# Fitting a nanobody to a helical face of a DUF4913 protein

A helical surface rich in alanine and glycine offers a binder few large side chains to grip. When histidine, arginine and acidic residues lie alongside, the binder must also cover nonpolar surface without stranding polar groups away from water. This was the problem posed by the target, a DUF4913 domain-containing protein from Streptomycetaceae.

Target sequence: MEEVLAVHRLLAQWAGFVAGVEDGYCWCAPEYHNDMACRDGLAEVWSALPAEPAAALRPVLDRWDARFRAATVPWPGHEEDVRWWRGRIPRLLEAEPGEPLSRGWPHGWDMMPFPRPDGVRVER

Starting nanobody: EVQLQASGGGLVQAGGSLRLSCAASRSLNRIFNMGWYRQAPGKQRELVASIIADDYTFYPDSVKGRFAISRDNAENTVYLQMNSLKPEDTAVYYCNTVQGPYGEFWGQGTQVTVSS

Predicted starting complex, target first:
């Protein structure tokens, strides 16, 4: 019971985060990193699910994972991680009109250790 | 931001039925999940029904087969149909939605009282 409730909440958090990323992520890189904690939690709790709820919820998780993959691109040079979602950058970042960019990045992303990849767009 | 309004509670005899409603301030097409919870005096709030993405519903054993959650996207409303009510179902019932990592929104409660 507790595990199923936790997964329901974490799935809802993941879905909402993914939808936000699809629309254009408007927060800083540290916040993006923190927002993904719900997906870490999903992975952690999932192994404790009883078989029936796990089988019923797997297609829901897979659908939102696929949406996240489509809304993001890989880190340049990223090594494979069990937490594959942490190796992904949003395809679309929002910035304020006229905001200067640093190595292609909007404010709050300029601490990234590489220039903005071609697959990442900034919308003003 | 989502505002939720729960209604439909009341006094009913054991074995009876009630339908609770939860109206949302924005389109249900943009709401991934909805849940119904209840809290009896001196007890912790507990989930009694949830619906995710229009198709996955979950019920704890205490209400499984008696309660049904549903969505009406045209009316912007989620329902809880409660059948075969027992005195143990007496509680304040709340609806909620979780919208991303920080967005959790609750309706005001509606009292359900089941007399023997």
């Amino acid at each position: 019971m507790e595990e199923v409730l936790a997964v329901h909440r974490l799935l809802a958090q993941w879905a909402g985060f993914v939808a936000g990323v699809e629309d254009g992520y408007c927060w800083c890189a540290p916040e993006y990193h923190n927002d993904m904690a719900c997906r870490d939690g999903l992975a952690e709790v999932w192994s404790a699910l009883p078989a029936e709820p796990a089988a019923a919820l797997r297609p829901v998780l897979d659908r939102w994972d696929a949406r996240f993959r489509a809304a993001t691109v890989p880190w340049p040079g990223h090594e494979e991680d069990v937490r594959w979602w942490r190796g992904r950058i949003p395809r679309l970042l929002e910035a304020e009109p006229g905001e200067p960019l640093s190595r292609g990045w909007p404010h709050g992303w300029d601490m990234m250790p590489f220039p903005r990849p071609d697959g990442v767009r900034v919308e003003r | 931001e989502v505002q939720l309004q729960a209604s439909g509670g009341g006094l009913v005899q054991a074995g009876g039925s009630l339908r609770l409603s939860c109206a949302a301030s924005r389109s249900l097409n943009r709401i991934f999940n909805m849940g119904w919870y209840r809290q009896a005096p001196g007890k912790q709030r507990e989930l009694v029904a949830s619906i995710i993405a229009d198709d996955y519903t979950f019920y704890p054993d205490s209400v499984k087969g008696r309660f049904a959650i549903s969505r009406d996207n045209a009316e912007n409303t989620v329902y809880l149909q409660m059948n075969s009510l027992k005195p143990e179902d007496t509680a304040v019932y709340y609806c909620n939605t979780v919208q991303g990592p920080y967005g959790e929104f609750w309706g005001q409660g509606t009292q359900v009282t089941v007399s023997s």

All structures and binding outcomes described here were computational predictions, and none was measured. Residues are numbered sequentially along each chain, without antibody conventions, and the nanobody's three binding loops are called CDR1, CDR2 and CDR3. Every substitution was made in the binder. Each design was built on and compared with the best so far, called the reference, which at first was the starting nanobody.

## The aromatic side chains and their neighbors

The first design changed phenylalanine 32 to tyrosine and phenylalanine 58 to alanine. In CDR1, Phe32 had rested against target Ala12, Ala15 and Trp64, while Phe58 in CDR2 had covered target Met1, Val4 and His8. The pair was predicted to impair binding. No reliable binding geometry emerged, and the effects of the added hydroxyl and the deleted ring could not be separated.

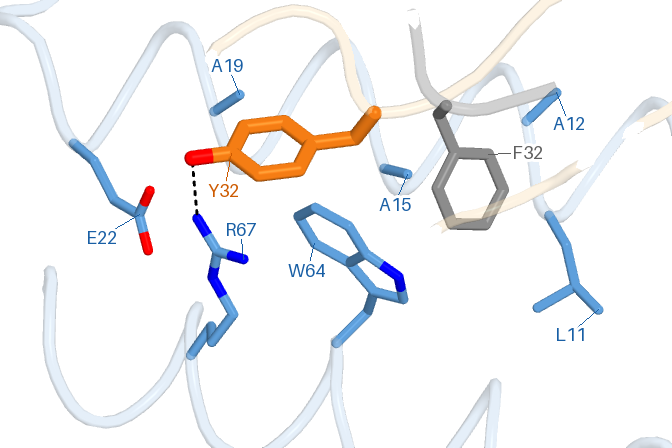
Phenylalanine 32 to tyrosine, with the old side chain in gray, the new one in orange, and target residues including Ala12, Ala15 and Trp64 in blue. These views use one predicted model apiece and draw its polar contacts as dashes; the description keeps to bonds found in a majority of the models.

Tyrosine 56 to serine removed a CDR2 ring that lay against target His8, Ala56 and Leu57. The modelled interaction got weaker. The variant could not be placed with confidence, but serine was plausibly too small and polar for this largely nonpolar patch.

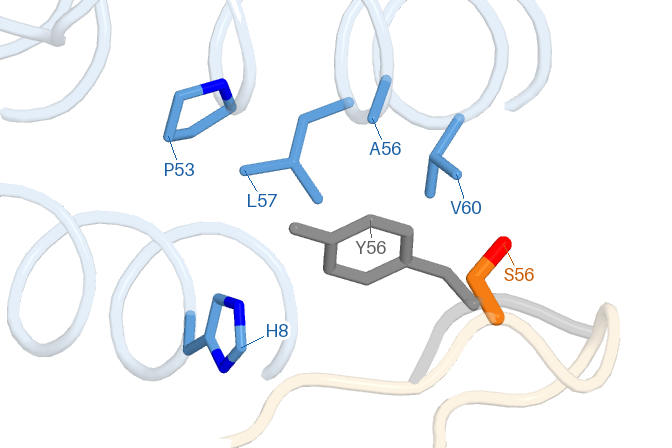
Tyrosine 56 to serine, overlaid on the reference pose near target His8, Ala56 and Leu57.

The next design combined alanine 53 to leucine in CDR2 with tyrosine 102 to arginine in CDR3. The old residues had only grazed target Arg63 and Asp35, respectively. The result was a large predicted gain, and this design became the reference. Leu53 reached target Val60 and Trp64, while Arg102 lay against target Trp27 and formed salt bridges with Glu31 and Asp35. Binder Phe32 also picked up target Gly16. Both substitutions appeared to suit their surroundings, one adding hydrophobic contact and the other answering two carboxylates with a positive charge, but neither was tested alone.

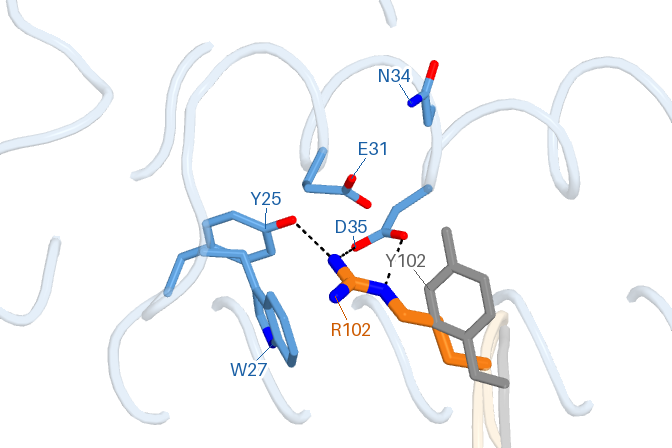
Tyrosine 102 to arginine beside target Tyr25, Trp27, Glu31 and Asp35.

Tyrosine 56 to isoleucine put a branched aliphatic group in place of the ring next to target His8, Ala56 and Leu57. It was predicted to improve binding and was carried into the reference. Ile56 kept only the Leu57 contact, and binder Phe32 left target Ala12, Ala15 and Gly16. However, binder Arg30 gained a hydrogen bond to the backbone of target Ala19, and binder Asp54 a salt bridge to target Arg63. Taken with the serine result, this suggested that position 56 needed nonpolar bulk, and that a compact form of it let the loops settle differently.

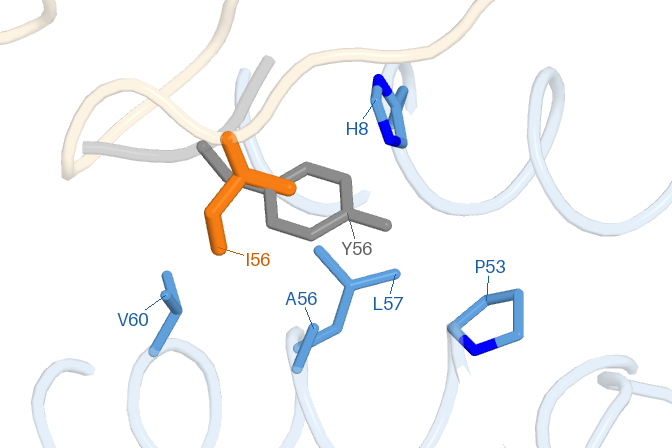
Tyrosine 56 to isoleucine near target His8, Ala56, Leu57 and Val60.

## The charged rim and the CDR2 surface

Arginine 30 to serine was paired with glycine 100 to serine. Arg30 in CDR1 had contacted target Ala19, hydrogen-bonded to its backbone and formed a salt bridge with target Asp23. Gly100 in CDR3 had skimmed target Ala12, Gln13, Gly16 and Phe17. A large predicted loss followed. The complex was too uncertain to interpret, so lost charge pairing, crowding at position 100 or both could have been responsible.

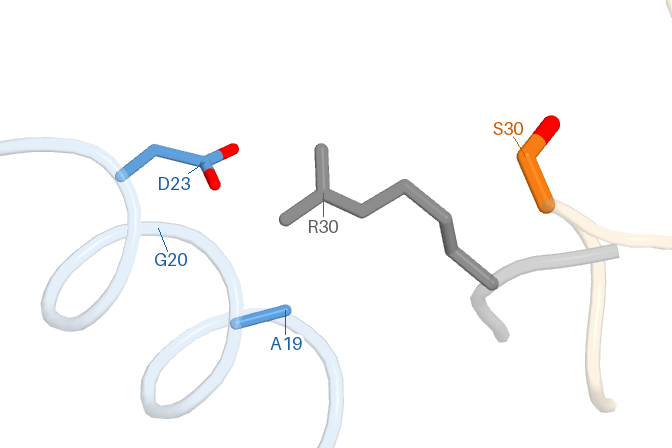
Arginine 30 to serine, superimposed on the reference pose beside target Ala19, Gly20 and Asp23.

Within CDR2, aspartate 54 to leucine came with phenylalanine 58 to isoleucine. Asp54 had touched target Val60 and paired with Arg63, and Phe58 had covered target Met1 and Val4. This design was far inferior by the score. Leu54 found no lasting partner, Ile58 met target His8 instead, and binder Phe32 gained target Ala15, Gly16 and Ala19. The new packing apparently could not repay what the two positions had given up.

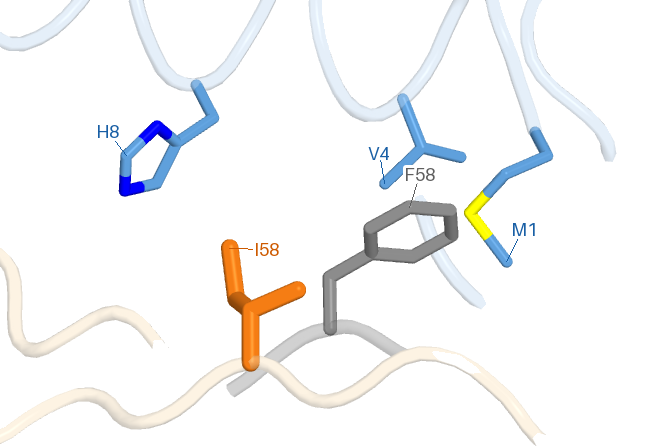
Phenylalanine 58 to isoleucine with target Met1, Val4 and His8.

Aspartate 54 to glutamate kept the charge that faced target Arg63 but lengthened the side chain beside target Val60 by one methylene. The modelled interaction got much weaker. Glu54 held no consistent contact, and binder Arg30 lost its hydrogen bond to target Ala19. Negative charge alone seemed insufficient, perhaps because the salt bridge depended on aspartate's shorter reach.

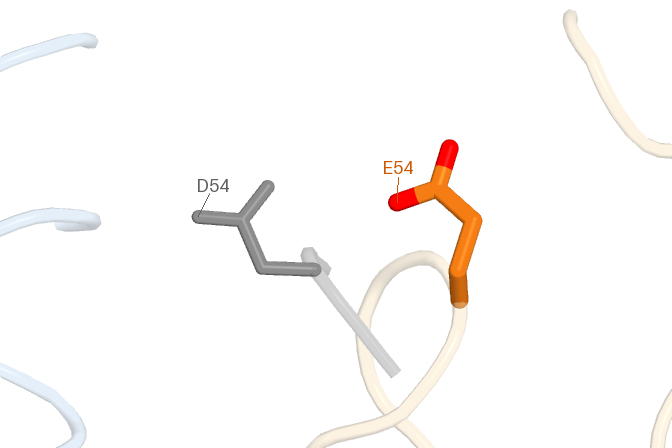
Aspartate 54 to glutamate, with the reference binder overlaid on the new pose and no target residue near enough to draw.

Phenylalanine 58 to serine replaced the ring over target Met1 and Val4 with a small polar group. This was predicted to impair binding. Ser58 touched target Leu5, and new contacts appeared elsewhere, including a hydrogen bond from binder Arg102 to target Tyr25. Yet binder Arg30 and Asp54 both lost their salt bridges, and Arg30 its hydrogen bond as well. The ring may have helped to hold the whole nanobody in register.

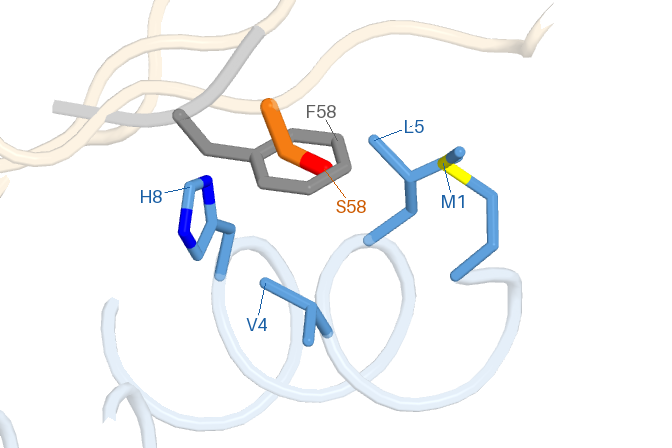
Phenylalanine 58 to serine among target Met1, Val4, Leu5 and His8.

Another design joined asparagine 33 to leucine with leucine 53 to valine. Asn33 in CDR1 had just brushed target Ala12, whereas Leu53 had nestled among target Leu11, Ala15, Val60 and Trp64. The outcome was a predicted loss. Leu33 reached target His8 and Arg9, and binder Phe32 regained packing, but Val53 made only glancing contact with Val60 and Trp64. The hydrogen bond from binder Arg30 also disappeared. Shortening residue 53 was a plausible cause, although a cost at position 33 could not be excluded.

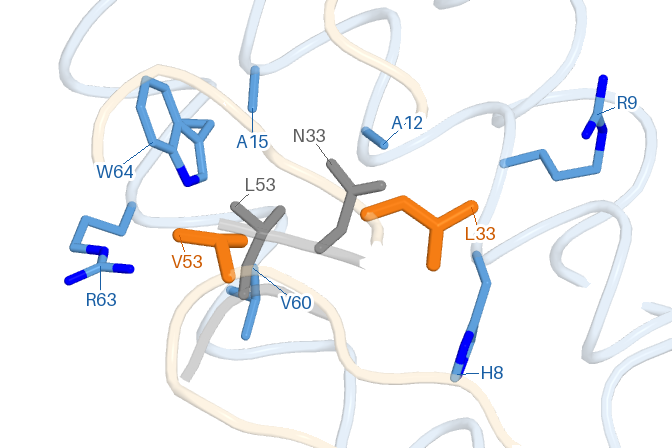
Leucine 53 to valine and asparagine 33 to leucine, with target His8, Arg9, Ala12, Val60 and Trp64.

## CDR3, CDR2 and the target's first helix

Glutamate 104 to leucine exchanged the CDR3 carboxylate paired with target Arg9 for a hydrocarbon. Binding was predicted to be greatly impaired. No dependable pose was obtained, but the simplest inference was that Arg9 needed an acidic partner, which leucine could not supply.

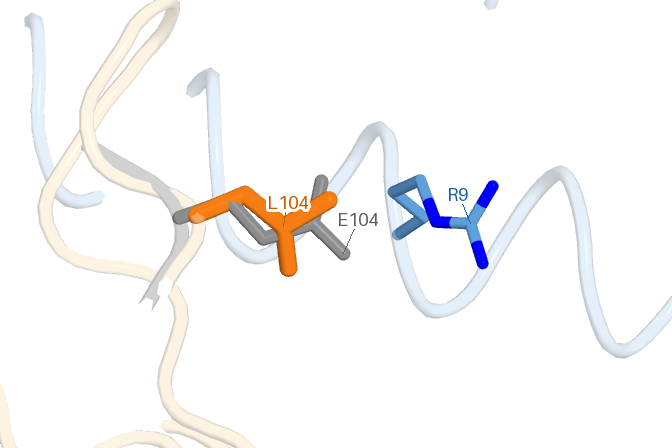
Glutamate 104 to leucine beside target Arg9.

Threonine 57 to arginine was tried together with valine 98 to leucine. Thr57 in CDR2 had scarcely reached target His8, and Val98 in CDR3 had sat on target Ala12 and Gln13. By the score, the design was far inferior. Arg57 had no stable target contact, and Leu98 touched target Arg9 and Ala12 but left Gln13. Binder Ile56 and Phe58 added packing, while Arg30 lost its hydrogen bond. Leucine's shape may have fitted poorly, though the new charge at position 57 could also have been at fault.

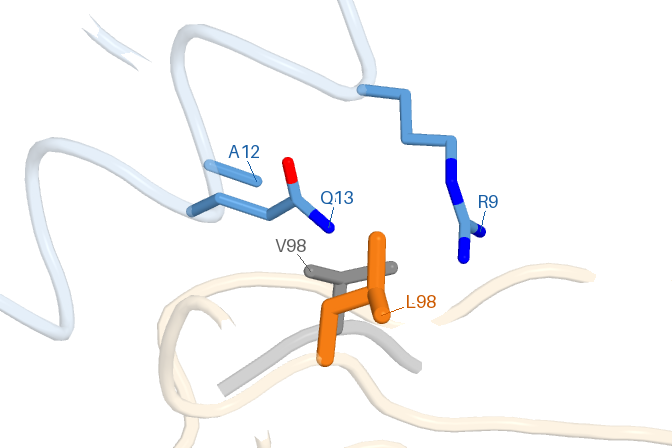
Valine 98 to leucine against target Arg9, Ala12 and Gln13.

Aspartate 54 to asparagine preserved the size of the residue next to target Val60 and Arg63 while removing its charge. The predicted loss was large. Asn54 did not stay in contact with the target, and binder Arg30 again lost its hydrogen bond. Together with the glutamate result, this implied that both charge and length mattered here.

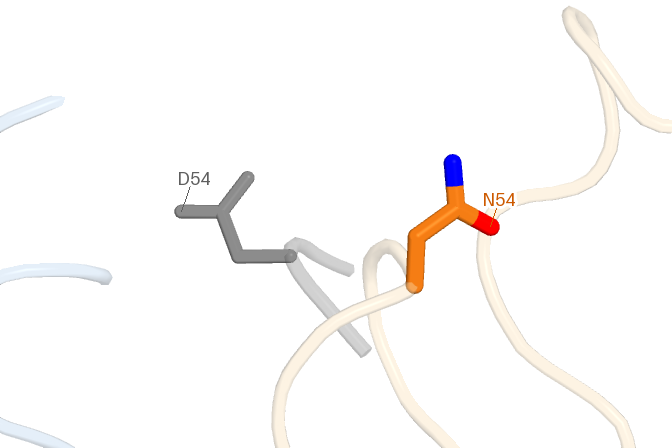
Aspartate 54 to asparagine, with the reference binder superimposed on the new pose and no target residue within drawing range.

Valine 98 to tyrosine introduced an aromatic ring where valine had met target Ala12 and Gln13. The modelled interaction became much weaker, and the binder's placement was uncertain. There was probably too little room for the ring between the nanobody and the helix.

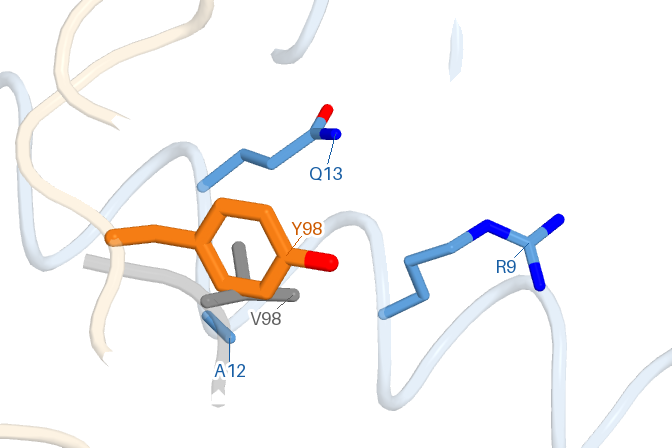
Valine 98 to tyrosine near target Arg9, Ala12 and Gln13.

Valine 98 to isoleucine added one carbon at the same contact with target Ala12 and Gln13. The modelled interaction got stronger, making this design the reference. Ile98 retained both contacts and extended to target Arg9, which also gained a hydrogen bond with Tyr37 of the binder's framework. Unlike leucine and tyrosine, isoleucine shares valine's branch at the beta carbon, so it likely preserved the original fit while filling a little more space.

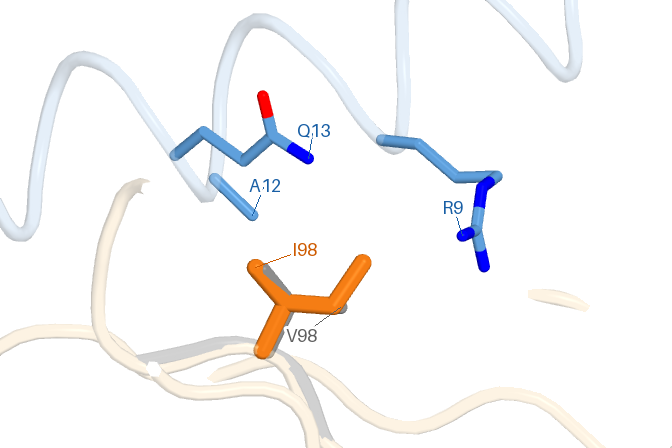
Valine 98 to isoleucine with target Arg9, Ala12 and Gln13.

## Along the helix from target Met1 to Phe17

Phenylalanine 58 to serine was then made in the Ile98 reference, where the ring still covered target Met1 and Val4. It was predicted to impair binding severely. Ser58 again touched target Leu5. Despite new contacts from binder Ile52, Pro101 and Arg102, Arg30 lost both its hydrogen bond and its salt bridge, and binder Ile31 left target Gly16. Similar changes in two backgrounds supported the idea that Phe58 steadied distant parts of the interface.

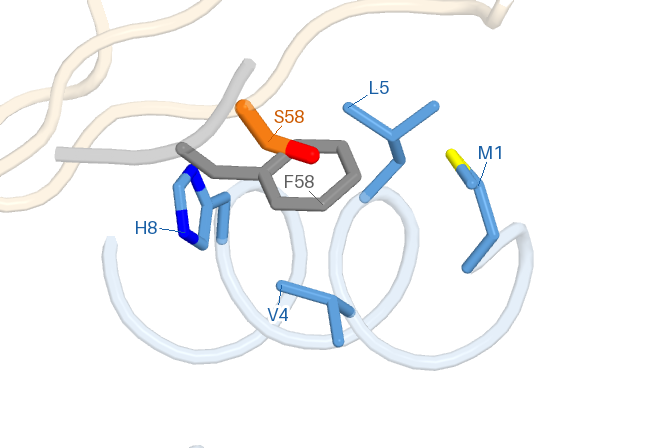
Phenylalanine 58 to serine beside target Met1, Val4, Leu5 and His8.

Isoleucine 52 to leucine moved the branch point of a CDR2 side chain resting on target His8. The design was inferior by the score. Leu52 still touched His8, so the local contacts did not explain the result. A shift in CDR1 may have contributed: binder Phe32 took over target Ala15 and Gly16 from binder Ile31, and Arg30 lost its hydrogen bond.

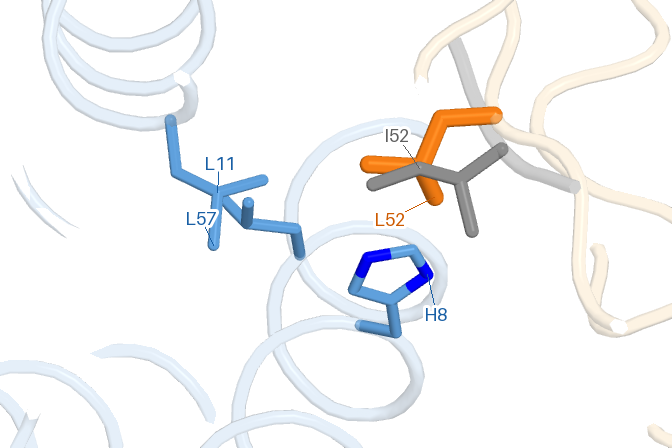
Isoleucine 52 to leucine near target His8, Leu11 and Leu57.

Asparagine 33 to glycine was combined with phenylalanine 58 to serine. In this reference Asn33 had lain against target Ala12, and Phe58 against target Met1 and Val4. The modelled interaction weakened. Gly33 hardly reached Ala12, Ser58 met target His8, and CDR1 again traded its Ile31 packing and Arg30 hydrogen bond for Phe32 contacts. The loss was milder than with Ser58 alone in this background, so glycine may have compensated in part, but the contacts did not show how.

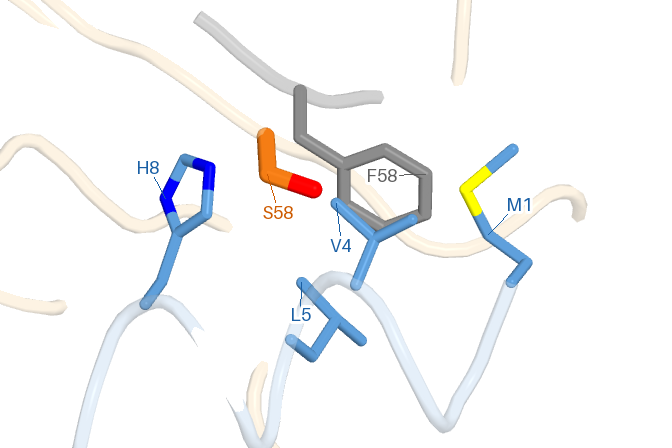
Phenylalanine 58 to serine, shown with target Met1, Val4, Leu5 and His8.

Glycine 100 to serine added a small side chain where CDR3 passed lightly over target Ala12, Gln13, Gly16 and Phe17. This brought a large predicted loss. Ser100 made only faint contacts, while binder Ile31 lost packing and Arg30 its hydrogen bond. The local contacts explained little. Glycine may have permitted a close approach or a backbone conformation that serine disfavored.

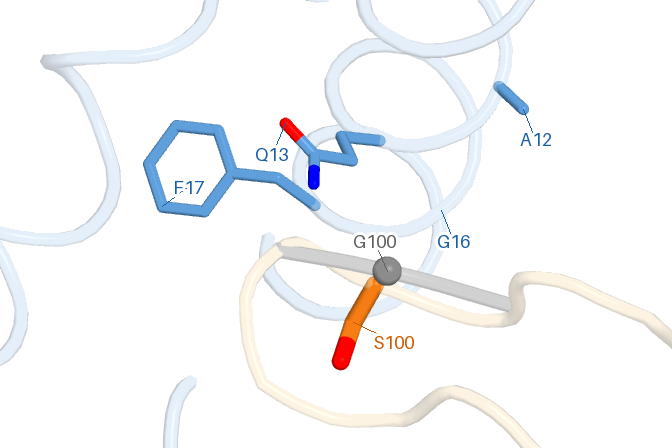
Glycine 100 to serine beside target Ala12, Gln13, Gly16 and Phe17.

## The interface as a whole

The best design carried alanine 53 to leucine, tyrosine 56 to isoleucine, valine 98 to isoleucine and tyrosine 102 to arginine. It was far superior to the starting nanobody by the score, and its interface was predicted with confidence.

Final nanobody: EVQLQASGGGLVQAGGSLRLSCAASRSLNRIFNMGWYRQAPGKQRELVASIILDDITFYPDSVKGRFAISRDNAENTVYLQMNSLKPEDTAVYYCNTIQGPRGEFWGQGTQVTVSS

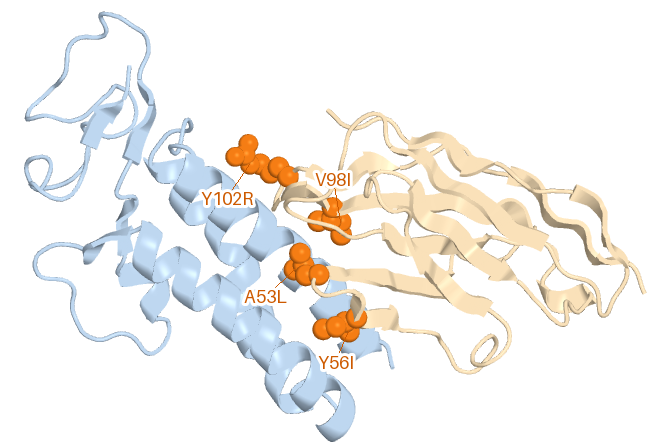
The final complex, with the target in pale blue, the binder in pale orange and the substituted side chains as orange spheres.

The predictions favored a closely fitted nonpolar center. On the binder, this meant a beta-branched isoleucine at 98 over target Ala12, isoleucine at 52 against target His8, leucine at 53 by target Val60, a compact hydrophobic residue at 56 by target Leu57, and phenylalanine at 58 over target Met1 and Val4.

Around that center, they favored complementary charges: binder Arg30 for target Asp23, binder Asp54 for target Arg63, binder Arg102 for target Glu31 and Asp35, and binder Glu104 for target Arg9. The evidence for positions 30, 53 and 102 came only from paired substitutions and was therefore less direct.

The predictions argued against serine at 56, 58 or 100, an aromatic ring at 98, a longer or neutral residue at 54, and a hydrocarbon in place of the acid at 104. They also tended to disfavor extra packing that came at the expense of the hydrogen bond from binder Arg30 to the target backbone.